# A minibinder against ribosomal RNA large subunit methyltransferase H

The binder covered a largely helical surface of ribosomal RNA large subunit methyltransferase H from Candidatus Kaiserbacteria, where hydrophobic side chains lay among charged ones beside an adjoining loop.

Target sequence: MQLHFMFGGGRFDADAAALGSDYEKRLARTEKVTIQLITSKEKDAVRRRDDESAKMLKAISDDDFVIVFDERGMRYTSEKFAQILSRAEANSMRVICIVGGAYGINDAVRSRANVLIAFGDMIFPHDLARIMVLEQAYRARSIASGSKYHHAG

Starting binder, 70 residues: GISEKSDEELALRTKIYKIKYFAKKFGLDLKDKDDIKKLIKELKKEIKEYPSQKKMLNSLIEVLEAALKS

This is the structural model for those sequences.
Amino acid sequence: MQLHFMFGGGRFDADAAALGSDYEKRLARTEKVTIQLITSKEKDAVRRRDDESAKMLKAISDDDFVIVFDERGMRYTSEKFAQILSRAEANSMRVICIVGGAYGINDAVRSRANVLIAFGDMIFPHDLARIMVLEQAYRARSIASGSKYHHAG
Amino acid sequence: GISEKSDEELALRTKIYKIKYFAKKFGLDLKDKDDIKKLIKELKKEIKEYPSQKKMLNSLIEVLEAALKS
């Protein structure tokens, strides 16, 4: 099983980069994990969003299970997300977790999503959302393995 | 296991990153214990408004409360 993260926008800020790298390394101990940053040179907000979204869609194959994190999504507990991820992994060779850039993702990406997830009603900046997704994925593994991380966080 | 200390450290670093985000959101620079108390108060308000975030926000409050005791 392969777990792939597509993050819209540019580089992590410095503090987030260190955290993201650490989460990626931990996840990679038990599975193939990759992080892809999808950026655009477009200056206009709508064109940037659509360009990033198009690049995401181009990198997705029909067999991928796509989880999109977006404020229009359903709200889930960490335990429910772990169930969703486990089911996706049982049915797909590759699971893709998507977080949009500063201007989000467009409706084509939402339509491709197998699952659309919100972190609740609170809106988070994309750099924090990237870390939250990586943390939730690692927590999902802790729930499955019985690791203490779930209790620590 | 071997990773338990490392997991606790990673979780704490992640909470601190989130705390810095909320401090910035509420215009606090966490320079002293008064700012820490103000942030705790704001996070409790956020729990009321966003109950779906209660577990996460309470975990940040715990870190801030520990900082007040040191």

The structures and binding outcomes described here were all computed, not measured. Each variant was compared with the template, the best design up to that point. Replaced residues always belong to the binder, and their contact partners to the target.

## Glu4→Arg/Ala11→Ile/Phe22→Gln

These positions lay in the binder's first helix, where Glu4 rested against target Lys148, Ala11 against Tyr149 and Phe22 against Met122. Predicted binding was far weaker, and no reliable pose emerged. Charge repulsion, crowding at position 11 or lost hydrophobic contact could each have contributed.

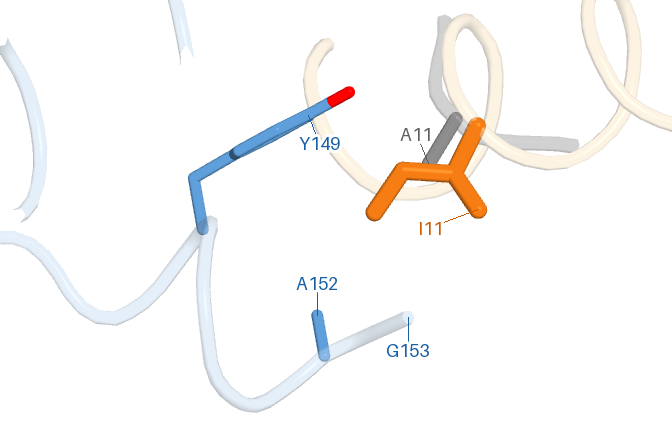
Ala11→Ile is shown with target Tyr149, Ala152 and Gly153, with the old side chain gray, the new orange and target residues blue. Throughout, dashed lines are the polar contacts of just the one model drawn; the description keeps to bonds found in a majority of the models.

## Tyr17→Glu

Tyr17, in the first helix, hydrogen-bonded to target Asp13 and packed against Asp15, Ala16, Leu19 and Leu128. The modelled interface deteriorated sharply, leaving the binder's placement uncertain. Glutamate probably failed to cover the hydrophobic patch while bringing negative charge near the aspartates.

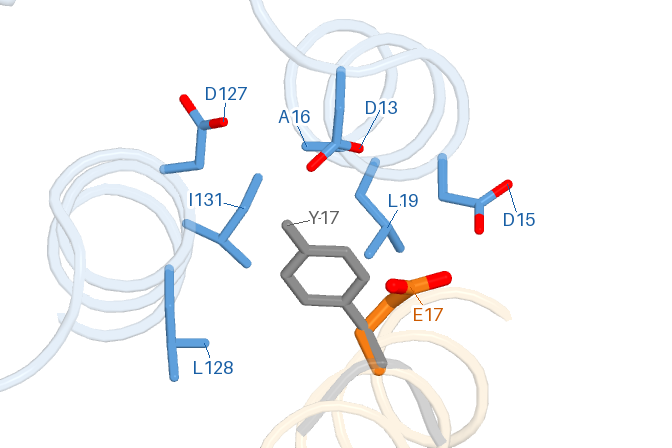
Tyr17→Glu is shown with target Asp13, Asp15, Leu19 and Leu128.

## Asp7→Arg/Leu10→Arg/Phe22→Val

Asp7 formed a salt bridge with target Arg26, hydrogen-bonded to Tyr138 and touched Tyr149. Leu10 lay against Tyr23 and Arg26, and Phe22 against Met122. This was a much poorer predicted binder, without a dependable pose. Placing arginines beside Arg26 was plausibly repulsive, although their effect was not separated from the valine's.

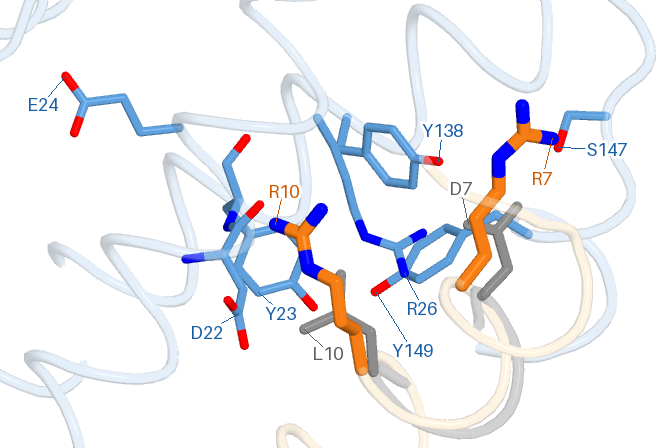
Asp7→Arg/Leu10→Arg is shown with target Tyr23, Arg26, Tyr138 and Tyr149.

## Gln53→Asp

Gln53, in a binder loop, hydrogen-bonded to the backbone of target Phe119 and touched Phe124. Predicted affinity was much higher, and this variant became the template. Aspartate packed against Gly120 and Met122 and hydrogen-bonded to the backbone of Asp121 and Met122, while binder Leu57 gained contact with Met122. A short carboxylate is well suited to accepting bonds from backbone NH groups, which likely secured the loops together.

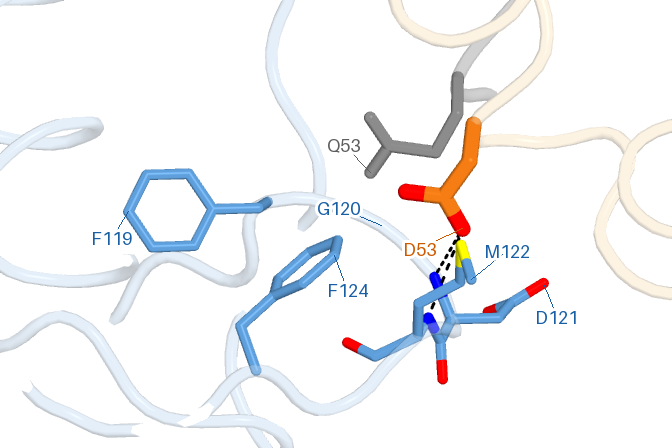
Gln53→Asp is shown with target Phe119, Gly120, Asp121, Met122 and Phe124.

## Lys18→Asn

From the first helix, Lys18 made a salt bridge with target Glu135. The replacement was predicted to impair binding. Asparagine touched Leu128 instead, and binder Ser52 lost contact with Arg75. The shorter, neutral side chain apparently could not make up for the missing charge pair.

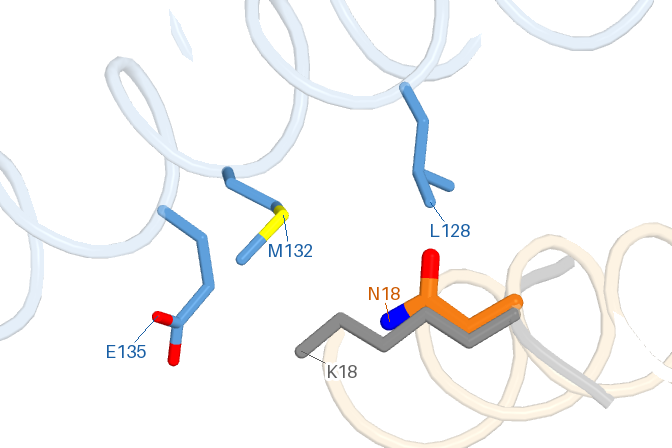
Lys18→Asn is shown with target Leu128, Met132 and Glu135.

## Ser6→Glu/Ser52→Asn/Met56→Phe

Ser6 hydrogen-bonded to target Arg26 through both backbone and side chain. Loop residue Ser52 touched Arg75 and hydrogen-bonded to Asp121, while Met56, in the third helix, met Phe124. The modelled interface improved, and all three replacements entered the template.

Glu6 kept only the backbone bond, Asn52 bonded to Asp121, and Phe56 packed against Phe124. Binder Ile2 gained contact with Arg26 and Arg29, though Asp53 now sat near the similarly charged Asp121. Aromatic packing may have helped, but no single replacement could be credited.

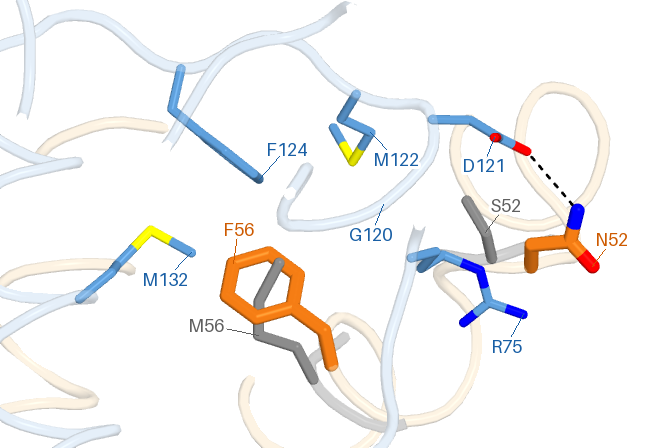
Ser52→Asn/Met56→Phe is shown with target Arg75, Asp121 and Phe124.

## Leu10→Tyr/Arg13→Lys/Tyr17→Leu

Leu10 contacted target Tyr23 and Arg26, while Arg13 lay along Leu19 and paired with Asp22. Tyr17 occupied its patch, which now included Ile131. Predicted affinity was far lower, and the pose was unresolved. Leucine at 17 lacked tyrosine's ring and hydroxyl, one possible cause among several.

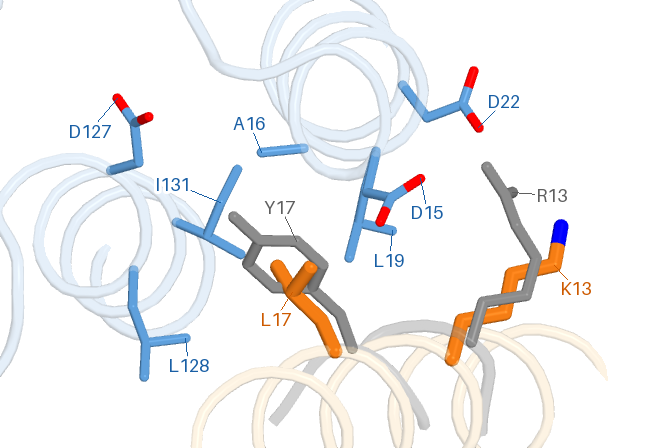
Arg13→Lys/Tyr17→Leu is shown with target Leu19, Asp22, Leu128 and Ile131.

## Leu10→Tyr

Here only Leu10, lying against target Tyr23 and Arg26, was replaced. The change was predicted to impair binding severely. Tyrosine touched Asp22 and Arg26 but no longer Tyr23, and binder Glu6 lost its backbone bond to Arg26. The ring was probably too bulky for the space leucine had filled.

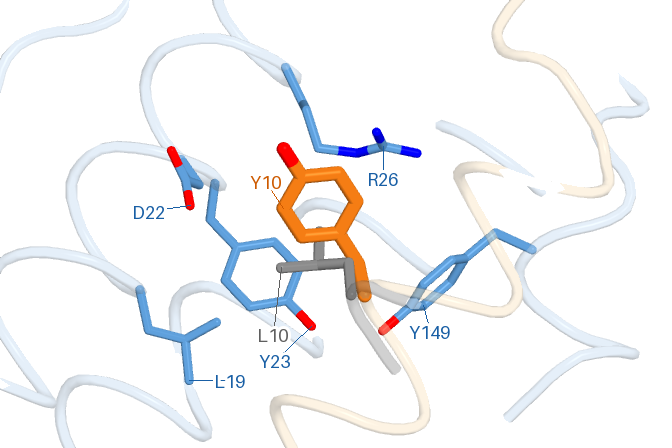
Leu10→Tyr is shown with target Asp22, Tyr23 and Arg26.

## Glu8→Phe/Leu10→Tyr/Arg13→Lys

Glu8, in the first helix, only grazed target Ala152. Leu10 met Tyr23 and Arg26, and Arg13 met Leu19 and Asp22. The result was a far poorer predicted binder with no trustworthy placement. Tyr10, already damaging alone, may explain much of the loss.

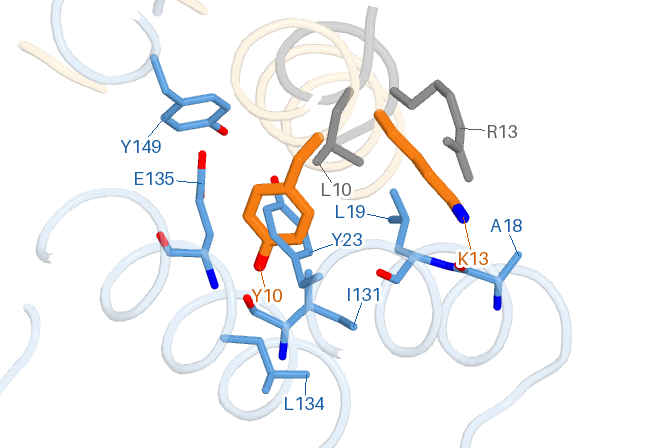
Leu10→Tyr/Arg13→Lys is shown with target Leu19, Tyr23 and Tyr149.

## Tyr17→Lys/Tyr50→Asn/Asp53→Leu

Tyr17 covered the patch around target Leu19, loop residue Tyr50 rested on Asp121 and Met122, and Asp53 bonded to their backbone. The modelled interface deteriorated greatly, with no convincing pose. Removing aromatic packing and loop hydrogen bonds together likely undermined both regions.

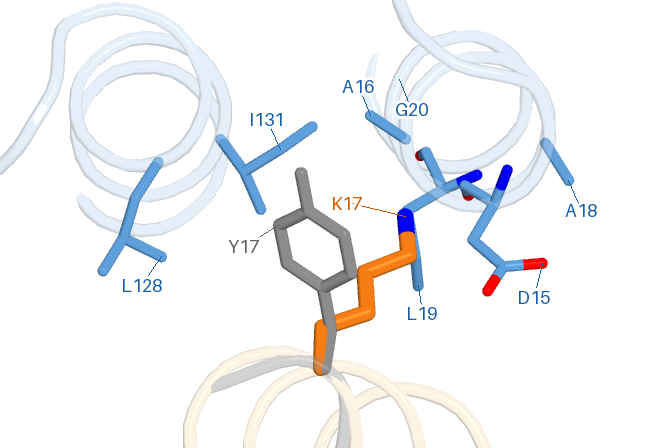
Tyr17→Lys is shown with target Asp15, Leu19, Leu128 and Ile131.

## Glu46→Met/Asn52→Gln/Asp53→Met

Glu46, in the second helix, brushed target Met122. Asn52 hydrogen-bonded to Asp121, and Asp53 to the loop backbone. Predicted binding was weaker. Met46 packed against Met122, Gln52 against Asp121, and Met53 against Phe119, Gly120, Met122 and Phe124. The hydrogen bonds vanished, however, as did binder Leu57's contact with Met122, suggesting that added packing could not replace them.

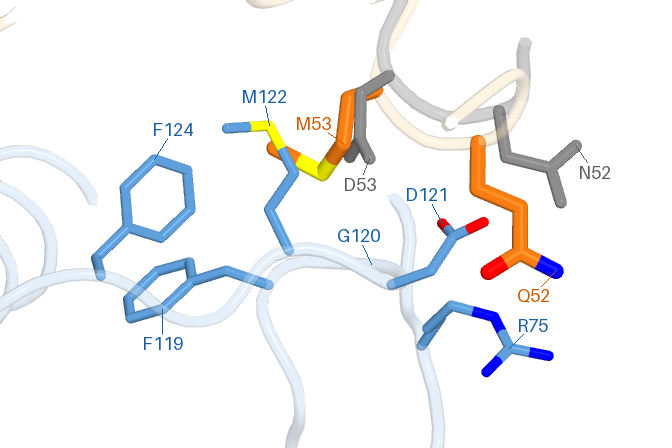
Asn52→Gln/Asp53→Met is shown with target Phe119, Asp121, Met122 and Phe124.

## Glu8→Phe

Glu8 made only glancing contact with target Ala152. Predicted affinity was essentially unchanged, and the template was kept. Phenylalanine also just skimmed Ala152, so this position seemed peripheral.

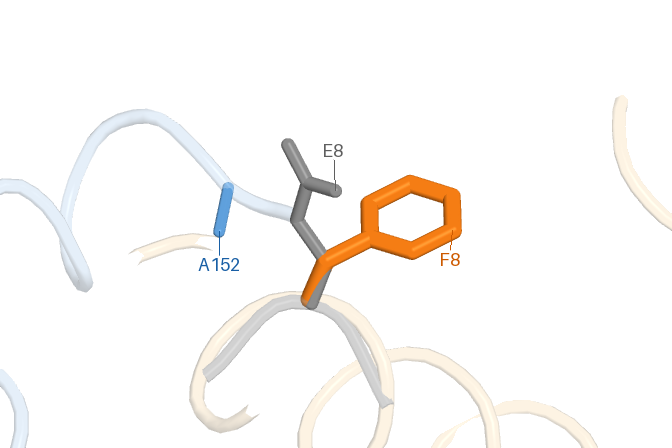
Glu8→Phe is shown with target Ala152.

## Ala11→Leu/Tyr17→Arg/Tyr21→Met

Along the first helix, Ala11 touched target Tyr149, Tyr17 covered the Leu19 patch, and Tyr21 lay on Pro125 and Leu128. Predicted binding became much weaker, and no pose could be assigned reliably. This fitted the earlier losses involving Tyr17, although the other replacements may have contributed.

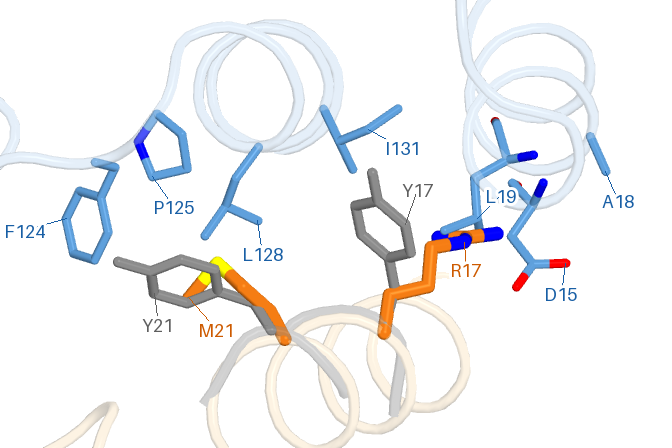
Tyr17→Arg/Tyr21→Met is shown with target Leu19, Pro125 and Leu128.

## Glu4→Asp/Asp53→Glu/Phe56→Thr

Glu4 now formed a salt bridge with target Lys148, Asp53 bonded to the backbone of Asp121 and Met122, and Phe56 met Phe124. The variant was a poorer predicted binder. Asp4 touched Lys148 without the bridge, Glu53 kept only the bond to Asp121, and Thr56 made no consistent contact. Binder Ile2 and Leu57 also lost their contacts, despite new packing by Asp7 and Tyr21. Side-chain length probably mattered even where charge was preserved.

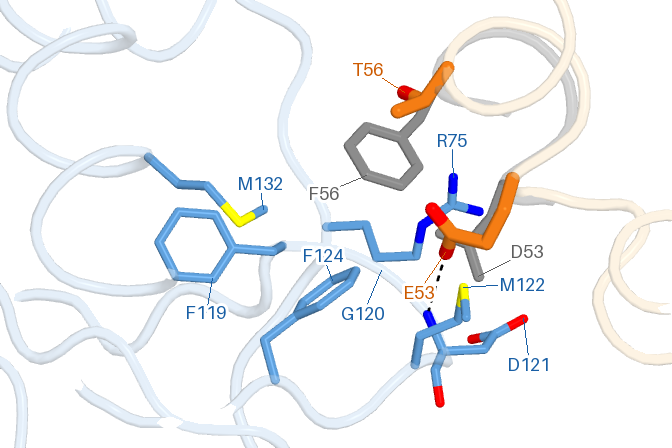
Asp53→Glu/Phe56→Thr is shown with target Asp121, Met122 and Phe124.

## Tyr21→His/Phe22→Val/Tyr50→Asp

Tyr21 packed against target Pro125 and Leu128, Phe22 against Met122, and Tyr50 against Asp121 and Met122. The modelled interface deteriorated. His21 retained only Leu128, Val22 had no stable partner, and Asp50 put negative charge beside Asp121. New contacts elsewhere, including binder Phe56 with Met122, apparently did not offset the lost aromatic cover.

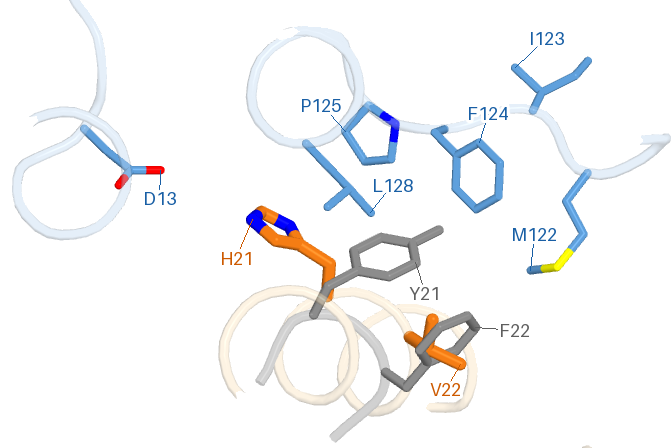
Tyr21→His/Phe22→Val is shown with target Met122, Pro125 and Leu128.

## Leu57→Glu

Leu57, in the third helix, packed against target Met122. Predicted affinity was lower. Glutamate scarcely reached Met122, although binder Asp53 gained contact with Asp121. A carboxylate was presumably a poor partner for the nonpolar methionine.

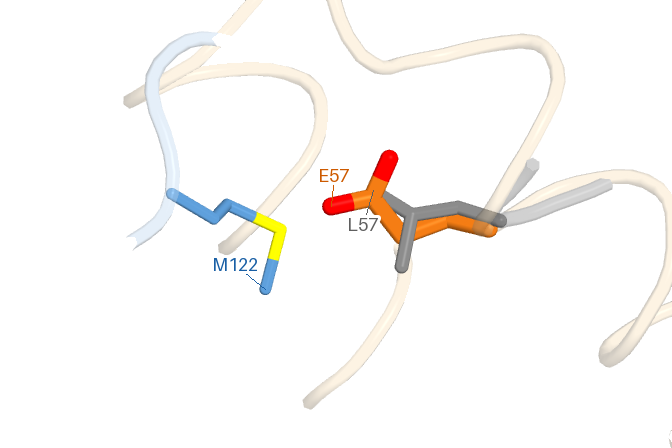
Leu57→Glu is shown with target Met122.

## The final design and the target's preferences

The best design carried Ser6→Glu/Ser52→Asn/Gln53→Asp/Met56→Phe. It had a confidently modelled interface and far stronger predicted binding than the starting design.

Final sequence: GISEKEDEELALRTKIYKIKYFAKKFGLDLKDKDDIKKLIKELKKEIKEYPNDKKFLNSLIEVLEAALKS

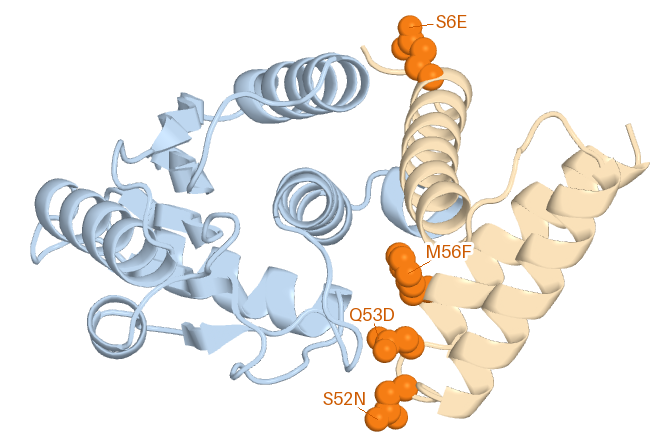
The final complex is shown with the target pale blue, the binder pale orange and the replaced side chains as orange spheres.

On the binder's first helix, the predictions favored a compact leucine at 10 against target Tyr23, tyrosine at 17 over the Leu19 and Leu128 patch, and lysine at 18 opposite Glu135. At the target loop, they favored aspartate at 53 for backbone hydrogen bonds and a hydrophobic residue at 57 against Met122.

With support only from combined replacements, they also favored aromatics at 21, 22, 50 and 56, a small residue at 11, and the charge pairs of binder Glu4, Asp7 and Arg13 with target Lys148, Arg26 and Asp22. Position 8 tolerated phenylalanine. The predictions argued against a bulky ring at 10, negative charge at 17 or 57, and exchanging well-placed polar bonds for extra packing.